The starting design is an 85-residue minibinder that lays its third and fourth helices across strands and loops of its target, a nucleotidyltransferase.

Target sequence: MTITPEAPTLNAPVDVRFTKAGTPLAVRYDGRIWAVTEEPVHWFTRDSWWETRRSVPVGVGNVVDIEHWRVQVRLGGSESQLRTFELRREPLAEQWVLEAITDS

Starting binder: DEIEEAAKEFVRLFAKNGGKPDSELKRKLGKFFINSKNYYKLQKLIYELLAEYSEDLADSFDEWFWDNHDEIFELVEKLKKEKKQ

Co-folded model of the target and the binder:
């Protein structure tokens, strides 16, 4: 019987190292380094509280955009340790959060 | 091919140094990245070759690269400028 896992929402803090071009290279999660294996997917969403506000100060940039990466990662050299990490960073925050893990 | 042979040389030197590479080995890694179009592939190849020696050694490379990635990428940018001239 195959169980279709719904990845739990972790929201665990993680550290991320980036290439010079600004793409994720590796994620430290739970004391282990998970290395990115292929080009990540990058996008932004708007915070819902932002949509209820009437104005944004000029020059505030991405104050209301949530930054997302979806990365394919490996632990060590084992193909059985391939995972998809969903990474999120709140507006103006420096801390990346691991939102979800799914099997690759 | 040239990338694979360069990676094998890096791996041999990294293993010889007991997983504690010096500044020369950092520079060699930077040169390998210049010749690679995909940092992810090269990093994976080095890990896999080191794991043939031991997984502890390969894990040491991941930790070392994690600790030193900014310096290595700065070396890559410097070496790219030298190559263009």
């Amino acid at each position: 019987m195959t169980i279709t896992p719904e990845a739990p929402t972790l929201n665990a803090p993680v550290d991320v190292r980036f290439t010079k071009a600004g793409t994720p290279l590796a994620v430290r999660y739970d004391g282990r380094i998970w290395a990115v294996t292929e080009e990540p997917v990058h996008w932004f969403t708007r915070d819902s509280w932002w949509e209820t506000r009437r104005s944004v100060p000029v020059g505030v940039g991405n104050v209301v955009d949530i930054e997302h990466w979806r990365v394919q990662v490996r632990l060590g050299g084992s193909e059985s340790q391939l995972r998809t990490f969903e990474l999120r960073r709140e507006p103006l925050a420096e801390q990346w959060v691991l939102e979800a893990i799914t099997d690759s | 091919d040239e990338i694979e042979e360069a990676a094998k040389e890096f791996v041999r030197l990294f293993a010889k140094n007991g997983g504690k590479p010096d500044s020369e080995l950092k520079r060699k890694l930077g040169k390998f990245f210049i010749n690679s179009k995909n940092y992810y592939k090269l990093q994976k190849l080095i890990y896999e070759l080191l794991a043939e020696y031991s997984e502890d050694l390969a894990d040491s490379f991941d930790e070392w690269f994690w600790d030193n990635h900014d310096e290595i990428f700065e070396l890559v940018e410097k070496l790219k400028k030298e190559k263009k001239q």

On helix 4, binder Trp66 nestles among target Asp15, Val16, Arg17, Ala26, Val27, Arg28 and Ile33. On helix 3, binder Tyr40 hydrogen-bonds to target Thr23 and the Pro24 backbone. Salt bridges link binder Lys44, Glu63 and Glu74 to target Glu79, Arg28 and Lys20, respectively.

All structures and binding changes here are computed, with nothing measured in a laboratory. Each step makes substitutions in the baseline, the best binder so far, and is compared with it.

What does Phe73→Tyr + Glu77→Arg do to the strength of the complex? On helix 4, Phe73 rests against target Thr19 and Leu25, and Glu77 against target Lys20.

Prediction: It weakens it, so the baseline stays. Tyr73 touches target Thr19 and Lys20 but leaves Leu25, while Arg77 only grazes that lysine. Losing a hydrophobic contact and bringing like charges together may both contribute.

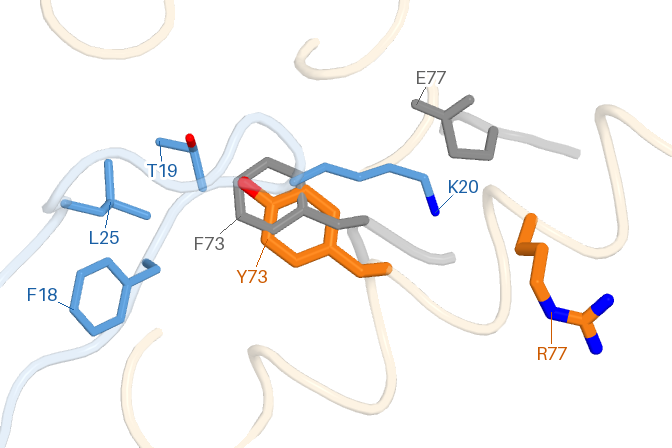
Phe73→Tyr + Glu77→Arg near target Thr19, Lys20 and Leu25, with old side chains gray, new ones orange and target residues blue. These views use one predicted model apiece and draw its polar contacts as dashes; the text follows the consensus of the predictions, so the two can differ.

Does Tyr39→Asn + Tyr47→Glu damage the interface? On helix 3, Tyr39 touches target Thr19, and Tyr47 lies against target Arg74, Gly76 and Gly77.

Prediction: Yes, binding likely suffers badly, and the pair is dropped. No reliable bound arrangement emerges, perhaps because smaller polar groups cannot replace the rings' broad packing surfaces.

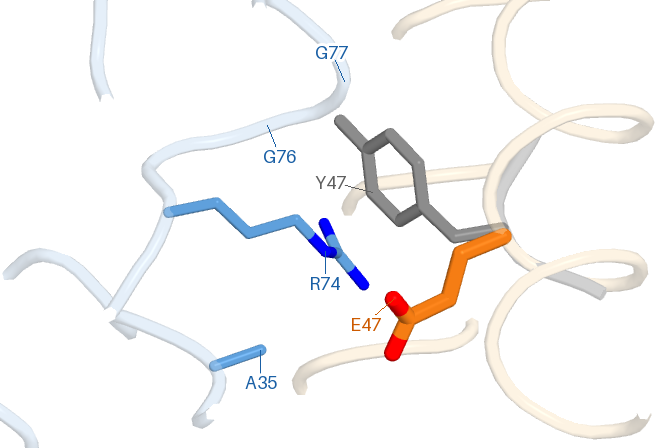
Tyr47→Glu, overlaid on the baseline pose, near target Arg74, Gly76 and Gly77.

Can you say whether Gln43→Pro raises binding? Gln43, in helix 3, only brushes target Ala35 and Arg74.

Prediction: It doesn't; it lowers it sharply, leaving the binder's placement uncertain. Proline lacks the backbone hydrogen-bond donor a helix uses, so it probably distorts this one. Glutamine stays.

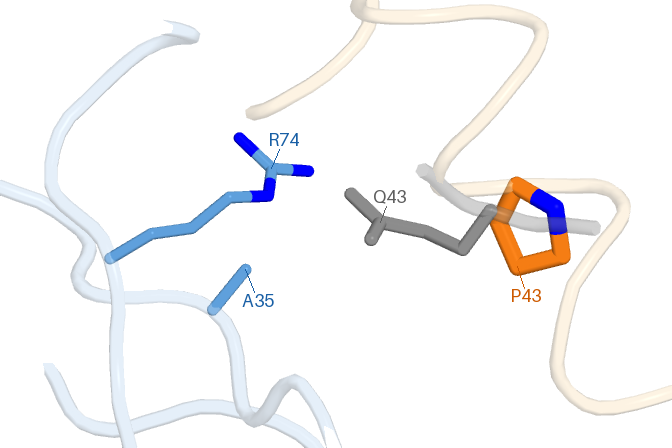
Gln43→Pro, overlaid on the baseline pose, near target Ala35 and Arg74.

Would Phe32→Tyr + Phe73→Met disrupt binding? Phe32, in helix 2, has no consistent target contact, while Phe73 touches target Thr19 and Leu25.

Prediction: No, it enhances binding, and both substitutions enter the baseline. Met73 keeps those partners and adds target Lys20, although binder His69 loses its hydrogen bond to target Arg17. Tyr32 remains out of contact. A flexible hydrophobic chain may fit this patch better, but neither substitution is tested alone.

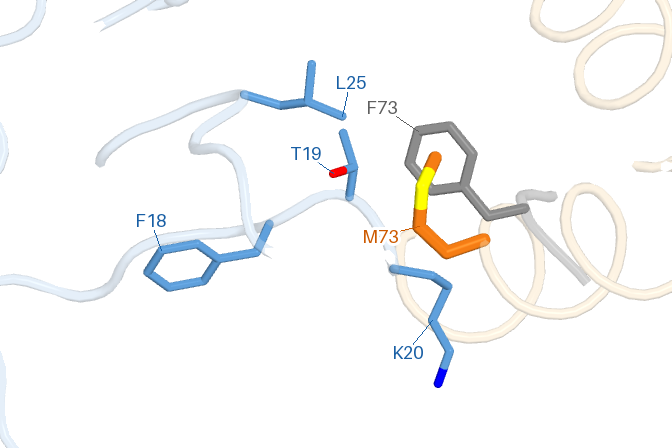
Phe73→Met beside target Thr19, Lys20 and Leu25.

True or false: His69→Tyr + Met73→Tyr changes binding very little? His69, on helix 4, touches target Arg17, Phe18 and Leu25 and hydrogen-bonds to the Phe18 backbone. Met73 meets target Thr19, Lys20 and Leu25.

Prediction: False; binding deteriorates greatly, and the baseline stands. The variant has no dependable pose, possibly because two bulky rings a helical turn apart crowd the site.

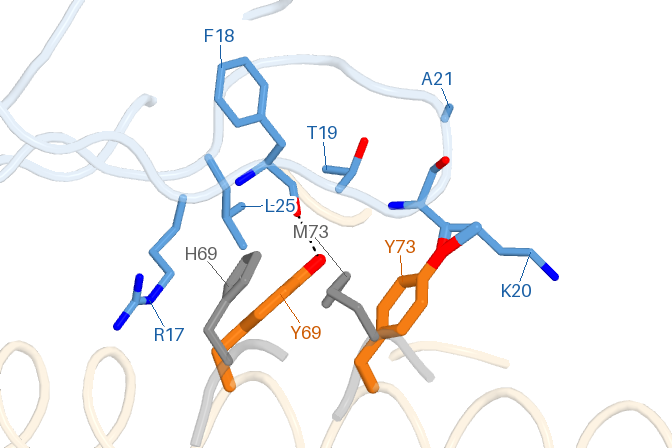
His69→Tyr + Met73→Tyr near target Arg17, Phe18, Thr19 and Leu25.

Would you rate Ile34→Ala as positive, negative or null for affinity? Ile34 sits in helix 2, without lasting target contact.

Prediction: Positive, most likely, and it is carried forward. Ala34 also stays off the target, but binder Gln43 gains a hydrogen bond to the target's Val36 backbone, and binder Glu74 settles against target Lys20. The helices may shift subtly, though the contacts do not establish a cause.

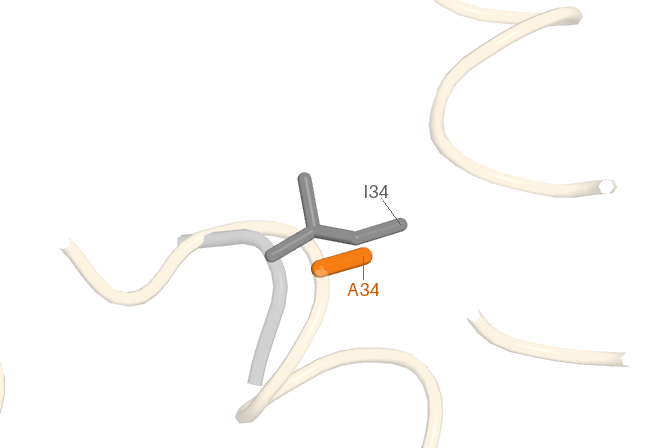
Ile34→Ala, with no target residue close enough to draw.

How does Asp59→Phe + Trp66→Asp affect the strength of the complex? On helix 4, Asp59 skims target Gly76. Trp66 spans the target strands bearing Val16, Val27 and Ile33, its backbone hydrogen-bonded to target Arg17.

Prediction: It weakens it severely, with no trustworthy pose, and is discarded. A small charged group probably cannot cover the surface that tryptophan does, although Phe59 may share the blame.

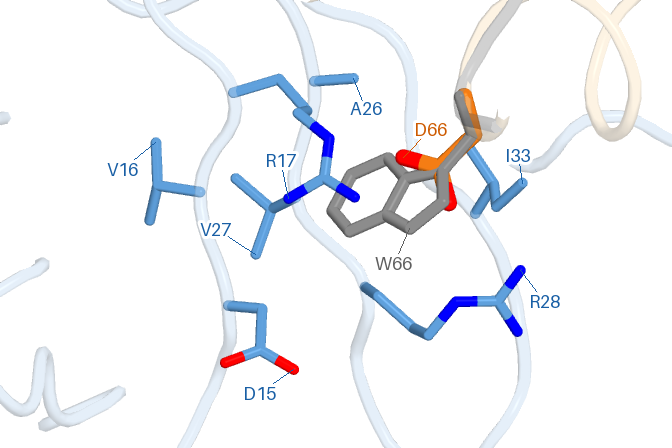
Trp66→Asp, overlaid on the baseline pose, near target Val16, Arg17, Arg28 and Ile33.

Can you tell whether Gln43→Met + His69→Glu damages the interface? Gln43 hydrogen-bonds to the target backbone at Leu25 and Val36. His69 does so at target Phe18, also touching Arg17 and Leu25.

Prediction: Yes, binding likely suffers greatly, and neither is kept. The binder's position becomes uncertain. Methionine cannot reproduce glutamine's hydrogen bonds, and glutamate lacks histidine's ring and donor group; either could matter.

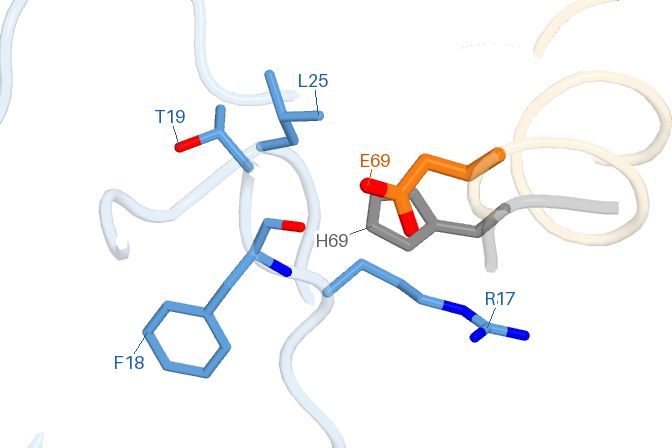
His69→Glu beside target Arg17, Phe18 and Leu25.

Does Asp62→Phe + Trp66→Gln raise binding? Asp62, on helix 4, touches target Ile33, part of the strand surface that Trp66 covers.

Prediction: It doesn't; it lowers it steeply, so the baseline holds. Again no convincing pose appears. Both replacements of Trp66 fare poorly, suggesting that its large ring matters, though each comes with another substitution.

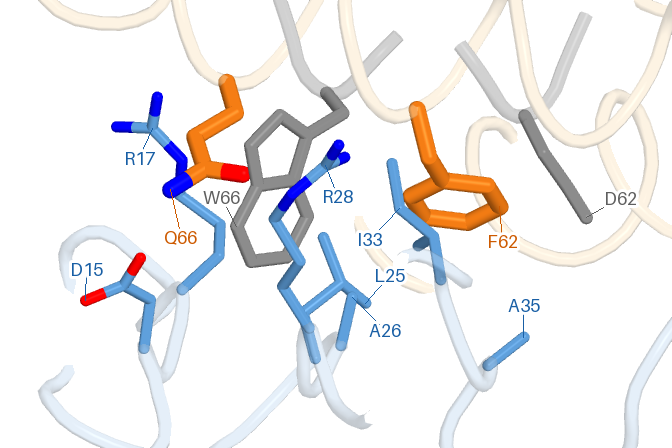
Asp62→Phe + Trp66→Gln near target Arg17, Arg28, Ile33 and Ala35.

Would Tyr47→His + Asp62→Met disrupt binding? Tyr47 now lies against target Gly76 and Gly77 and hydrogen-bonds to their backbone, while Asp62 touches target Ile33.

Prediction: No, it enhances binding, and this becomes the baseline. His47 contacts target Ala35, Arg74 and Leu75, hydrogen-bonding to the arginine. Met62 covers target Ile33 and Ala35, and binder Lys44 moves from like-charged target Arg74 to Thr37. A compact polar ring and a hydrophobic chain plausibly suit these neighbors, but their contributions cannot be separated.

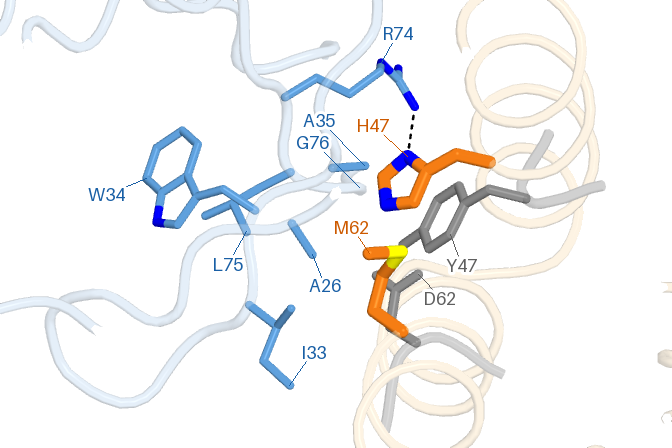
Tyr47→His + Asp62→Met among target Ile33, Ala35, Arg74 and Leu75.

True or false: Asp22→Ser + His69→Ser leaves binding about the same? Asp22 sits in a loop without a regular target partner. His69 touches target Arg17 and Phe18, bonding to the latter's backbone.

Prediction: False; binding deteriorates, and the pair is set aside. Ser69 hydrogen-bonds to target Arg17 but no longer reaches Phe18. In the binder, Tyr40 also loses some packing and His47 its hydrogen bond. These losses seem to outweigh new salt bridges elsewhere.

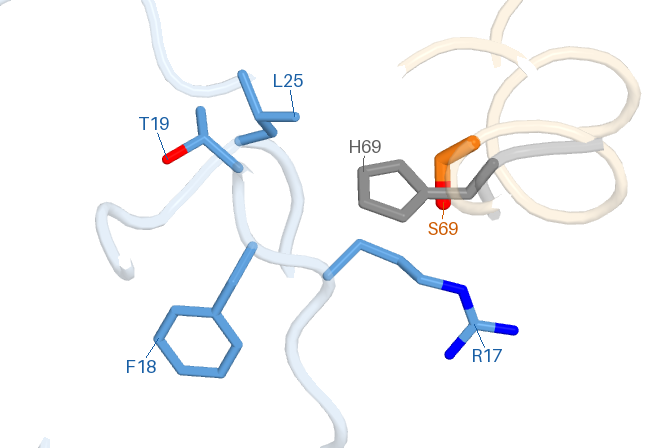
His69→Ser beside target Arg17, Phe18 and Leu25.

Is Ser36→Ala + Lys44→Gly positive, negative or null for affinity? Ser36 is a loop residue with no persistent target contact, and Lys44, in helix 3, leans on target Thr37.

Prediction: Strongly negative, most likely, so both are dropped. Ala36 stays out of contact, Gly44 scarcely reaches target Arg74, and binder His47 loses its hydrogen bond to that arginine. Glycine may loosen the helix as well as removing a contact.

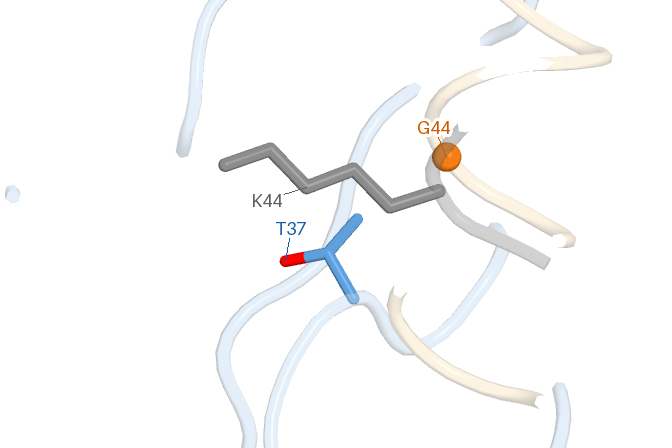
Lys44→Gly beside target Thr37.

What does His47→Phe do to the strength of the complex? His47 touches target Ala35, Arg74 and Leu75 and hydrogen-bonds to the arginine.

Prediction: It weakens it greatly, leaving no reliable pose, and histidine stays. Both tyrosine and histidine can form hydrogen bonds here, so phenylalanine's lack of a polar group is a plausible cause.

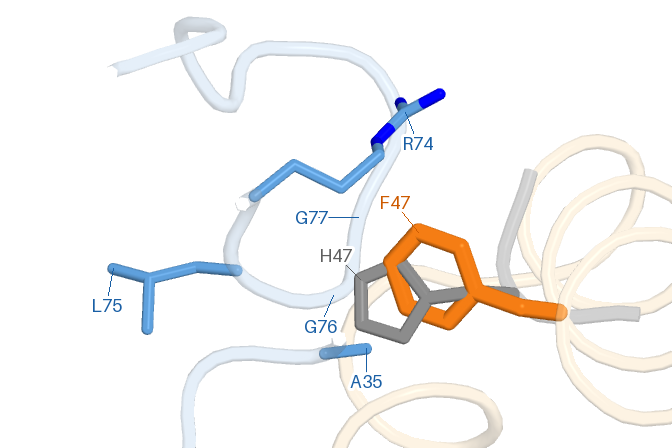
His47→Phe near target Ala35, Arg74 and Leu75.

Does Asp59→Ser + Phe65→Tyr damage the interface? On helix 4, Asp59 now forms a salt bridge with target Arg32, and Phe65 rests on target Leu25.

Prediction: Yes, binding likely suffers heavily, and the baseline is unchanged. Each new residue only grazes its partner, and binder His47 loses its hydrogen bond. Removing a charge pair and placing a hydroxyl near leucine could each be costly.

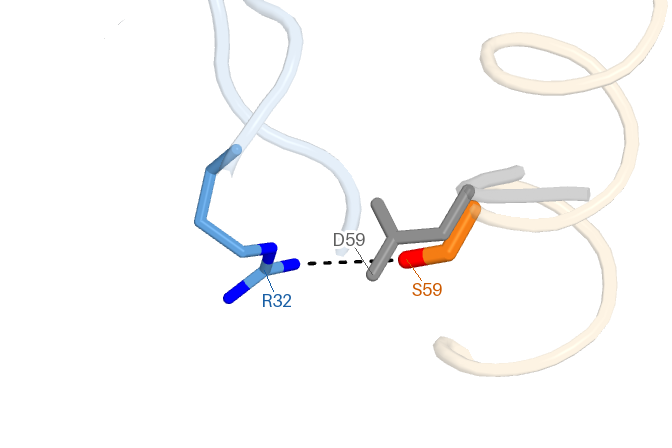
Asp59→Ser beside target Arg32.

Can you say whether Lys44→Gly alone raises binding? Lys44 still touches target Thr37.

Prediction: It doesn't; it lowers it sharply even without Ser36→Ala, so lysine stays. Gly44 holds no target contact, binder His47 loses its bond to target Arg74, and binder Met73 leaves target Leu25. Such scattered losses suggest that a more flexible helix seats the binder differently.

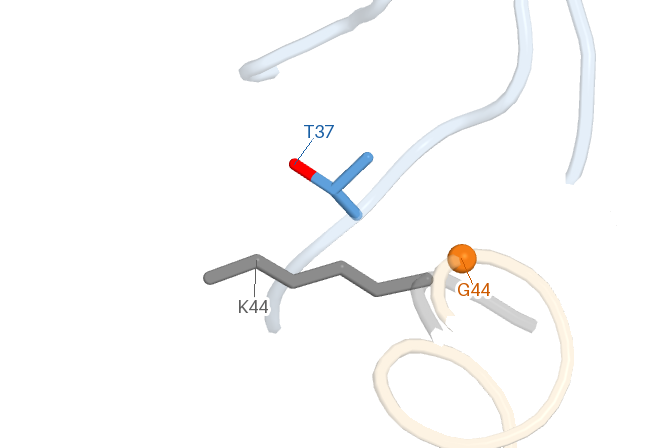
Lys44→Gly next to target Thr37.

Would Tyr40→Asn disrupt binding? Besides hydrogen-bonding to target Thr23 and the Pro24 backbone, binder Tyr40 lies against target Pro24, Leu25, Val36, Glu38, Glu39 and Pro40.

Prediction: Yes, binding is badly disrupted, and tyrosine is retained. Asn40 keeps the backbone bond and touches target Thr19 and Leu25, but loses the other contacts. It seems too short to bridge the two target loops.

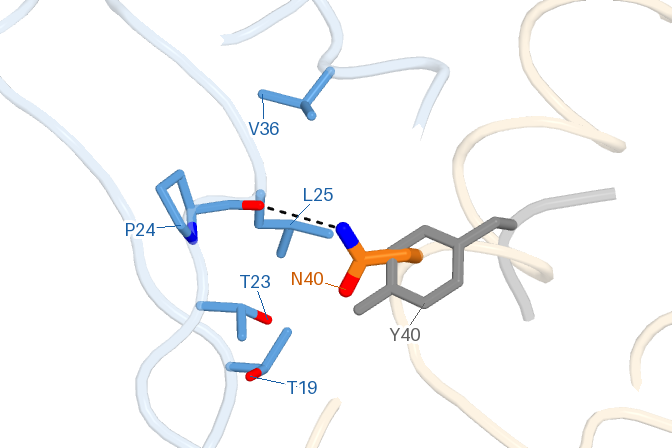
Tyr40→Asn, with the baseline binder overlaid on the new pose, near target Thr23, Pro24, Leu25 and Val36.

The best design overall carries Phe32→Tyr + Ile34→Ala + Tyr47→His + Asp62→Met + Phe73→Met. Its predicted binding is far better than the start's, and its interface is confidently modelled.

Final binder: DEIEEAAKEFVRLFAKNGGKPDSELKRKLGKYFANSKNYYKLQKLIHELLAEYSEDLADSFMEWFWDNHDEIMELVEKLKKEKKQ

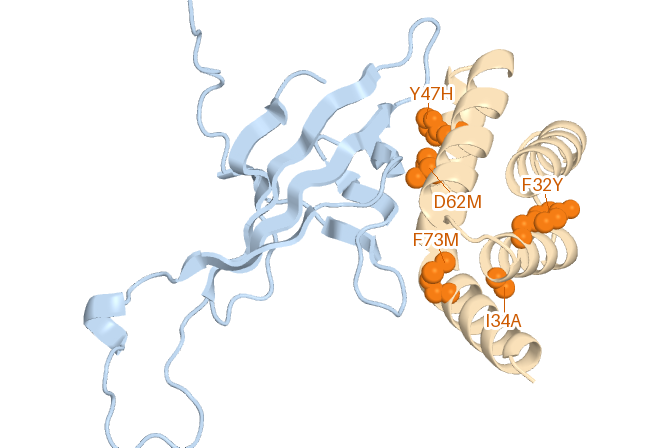
The final complex, with the target pale blue, the binder pale orange and side chains that differ from the start as orange spheres.

On binder helix 4, the predictions favor a large ring, Trp66, across the target's strands, and hydrophobic chains around it: Met62 on target Ile33 and Ala35, and Phe65 and Met73 on target Leu25. His69 supplies a hydrogen bond to the target backbone, while acidic binder residues at 55, 59, 63 and 74 meet target Arg32, Arg28 and Lys20. These preferences rest on paired substitutions or on contacts alone, so each is tentative.

Single substitutions give firmer guidance. The predictions favor a small residue at binder position 34, off the interface, and rings that can hydrogen-bond on helix 3: Tyr40 between the target's loops and His47 against target Arg74, with Gln43 and Lys44 between them. They argue against shrinking Tyr40 or Trp66, making position 47 nonpolar, and putting proline at 43 or glycine at 44.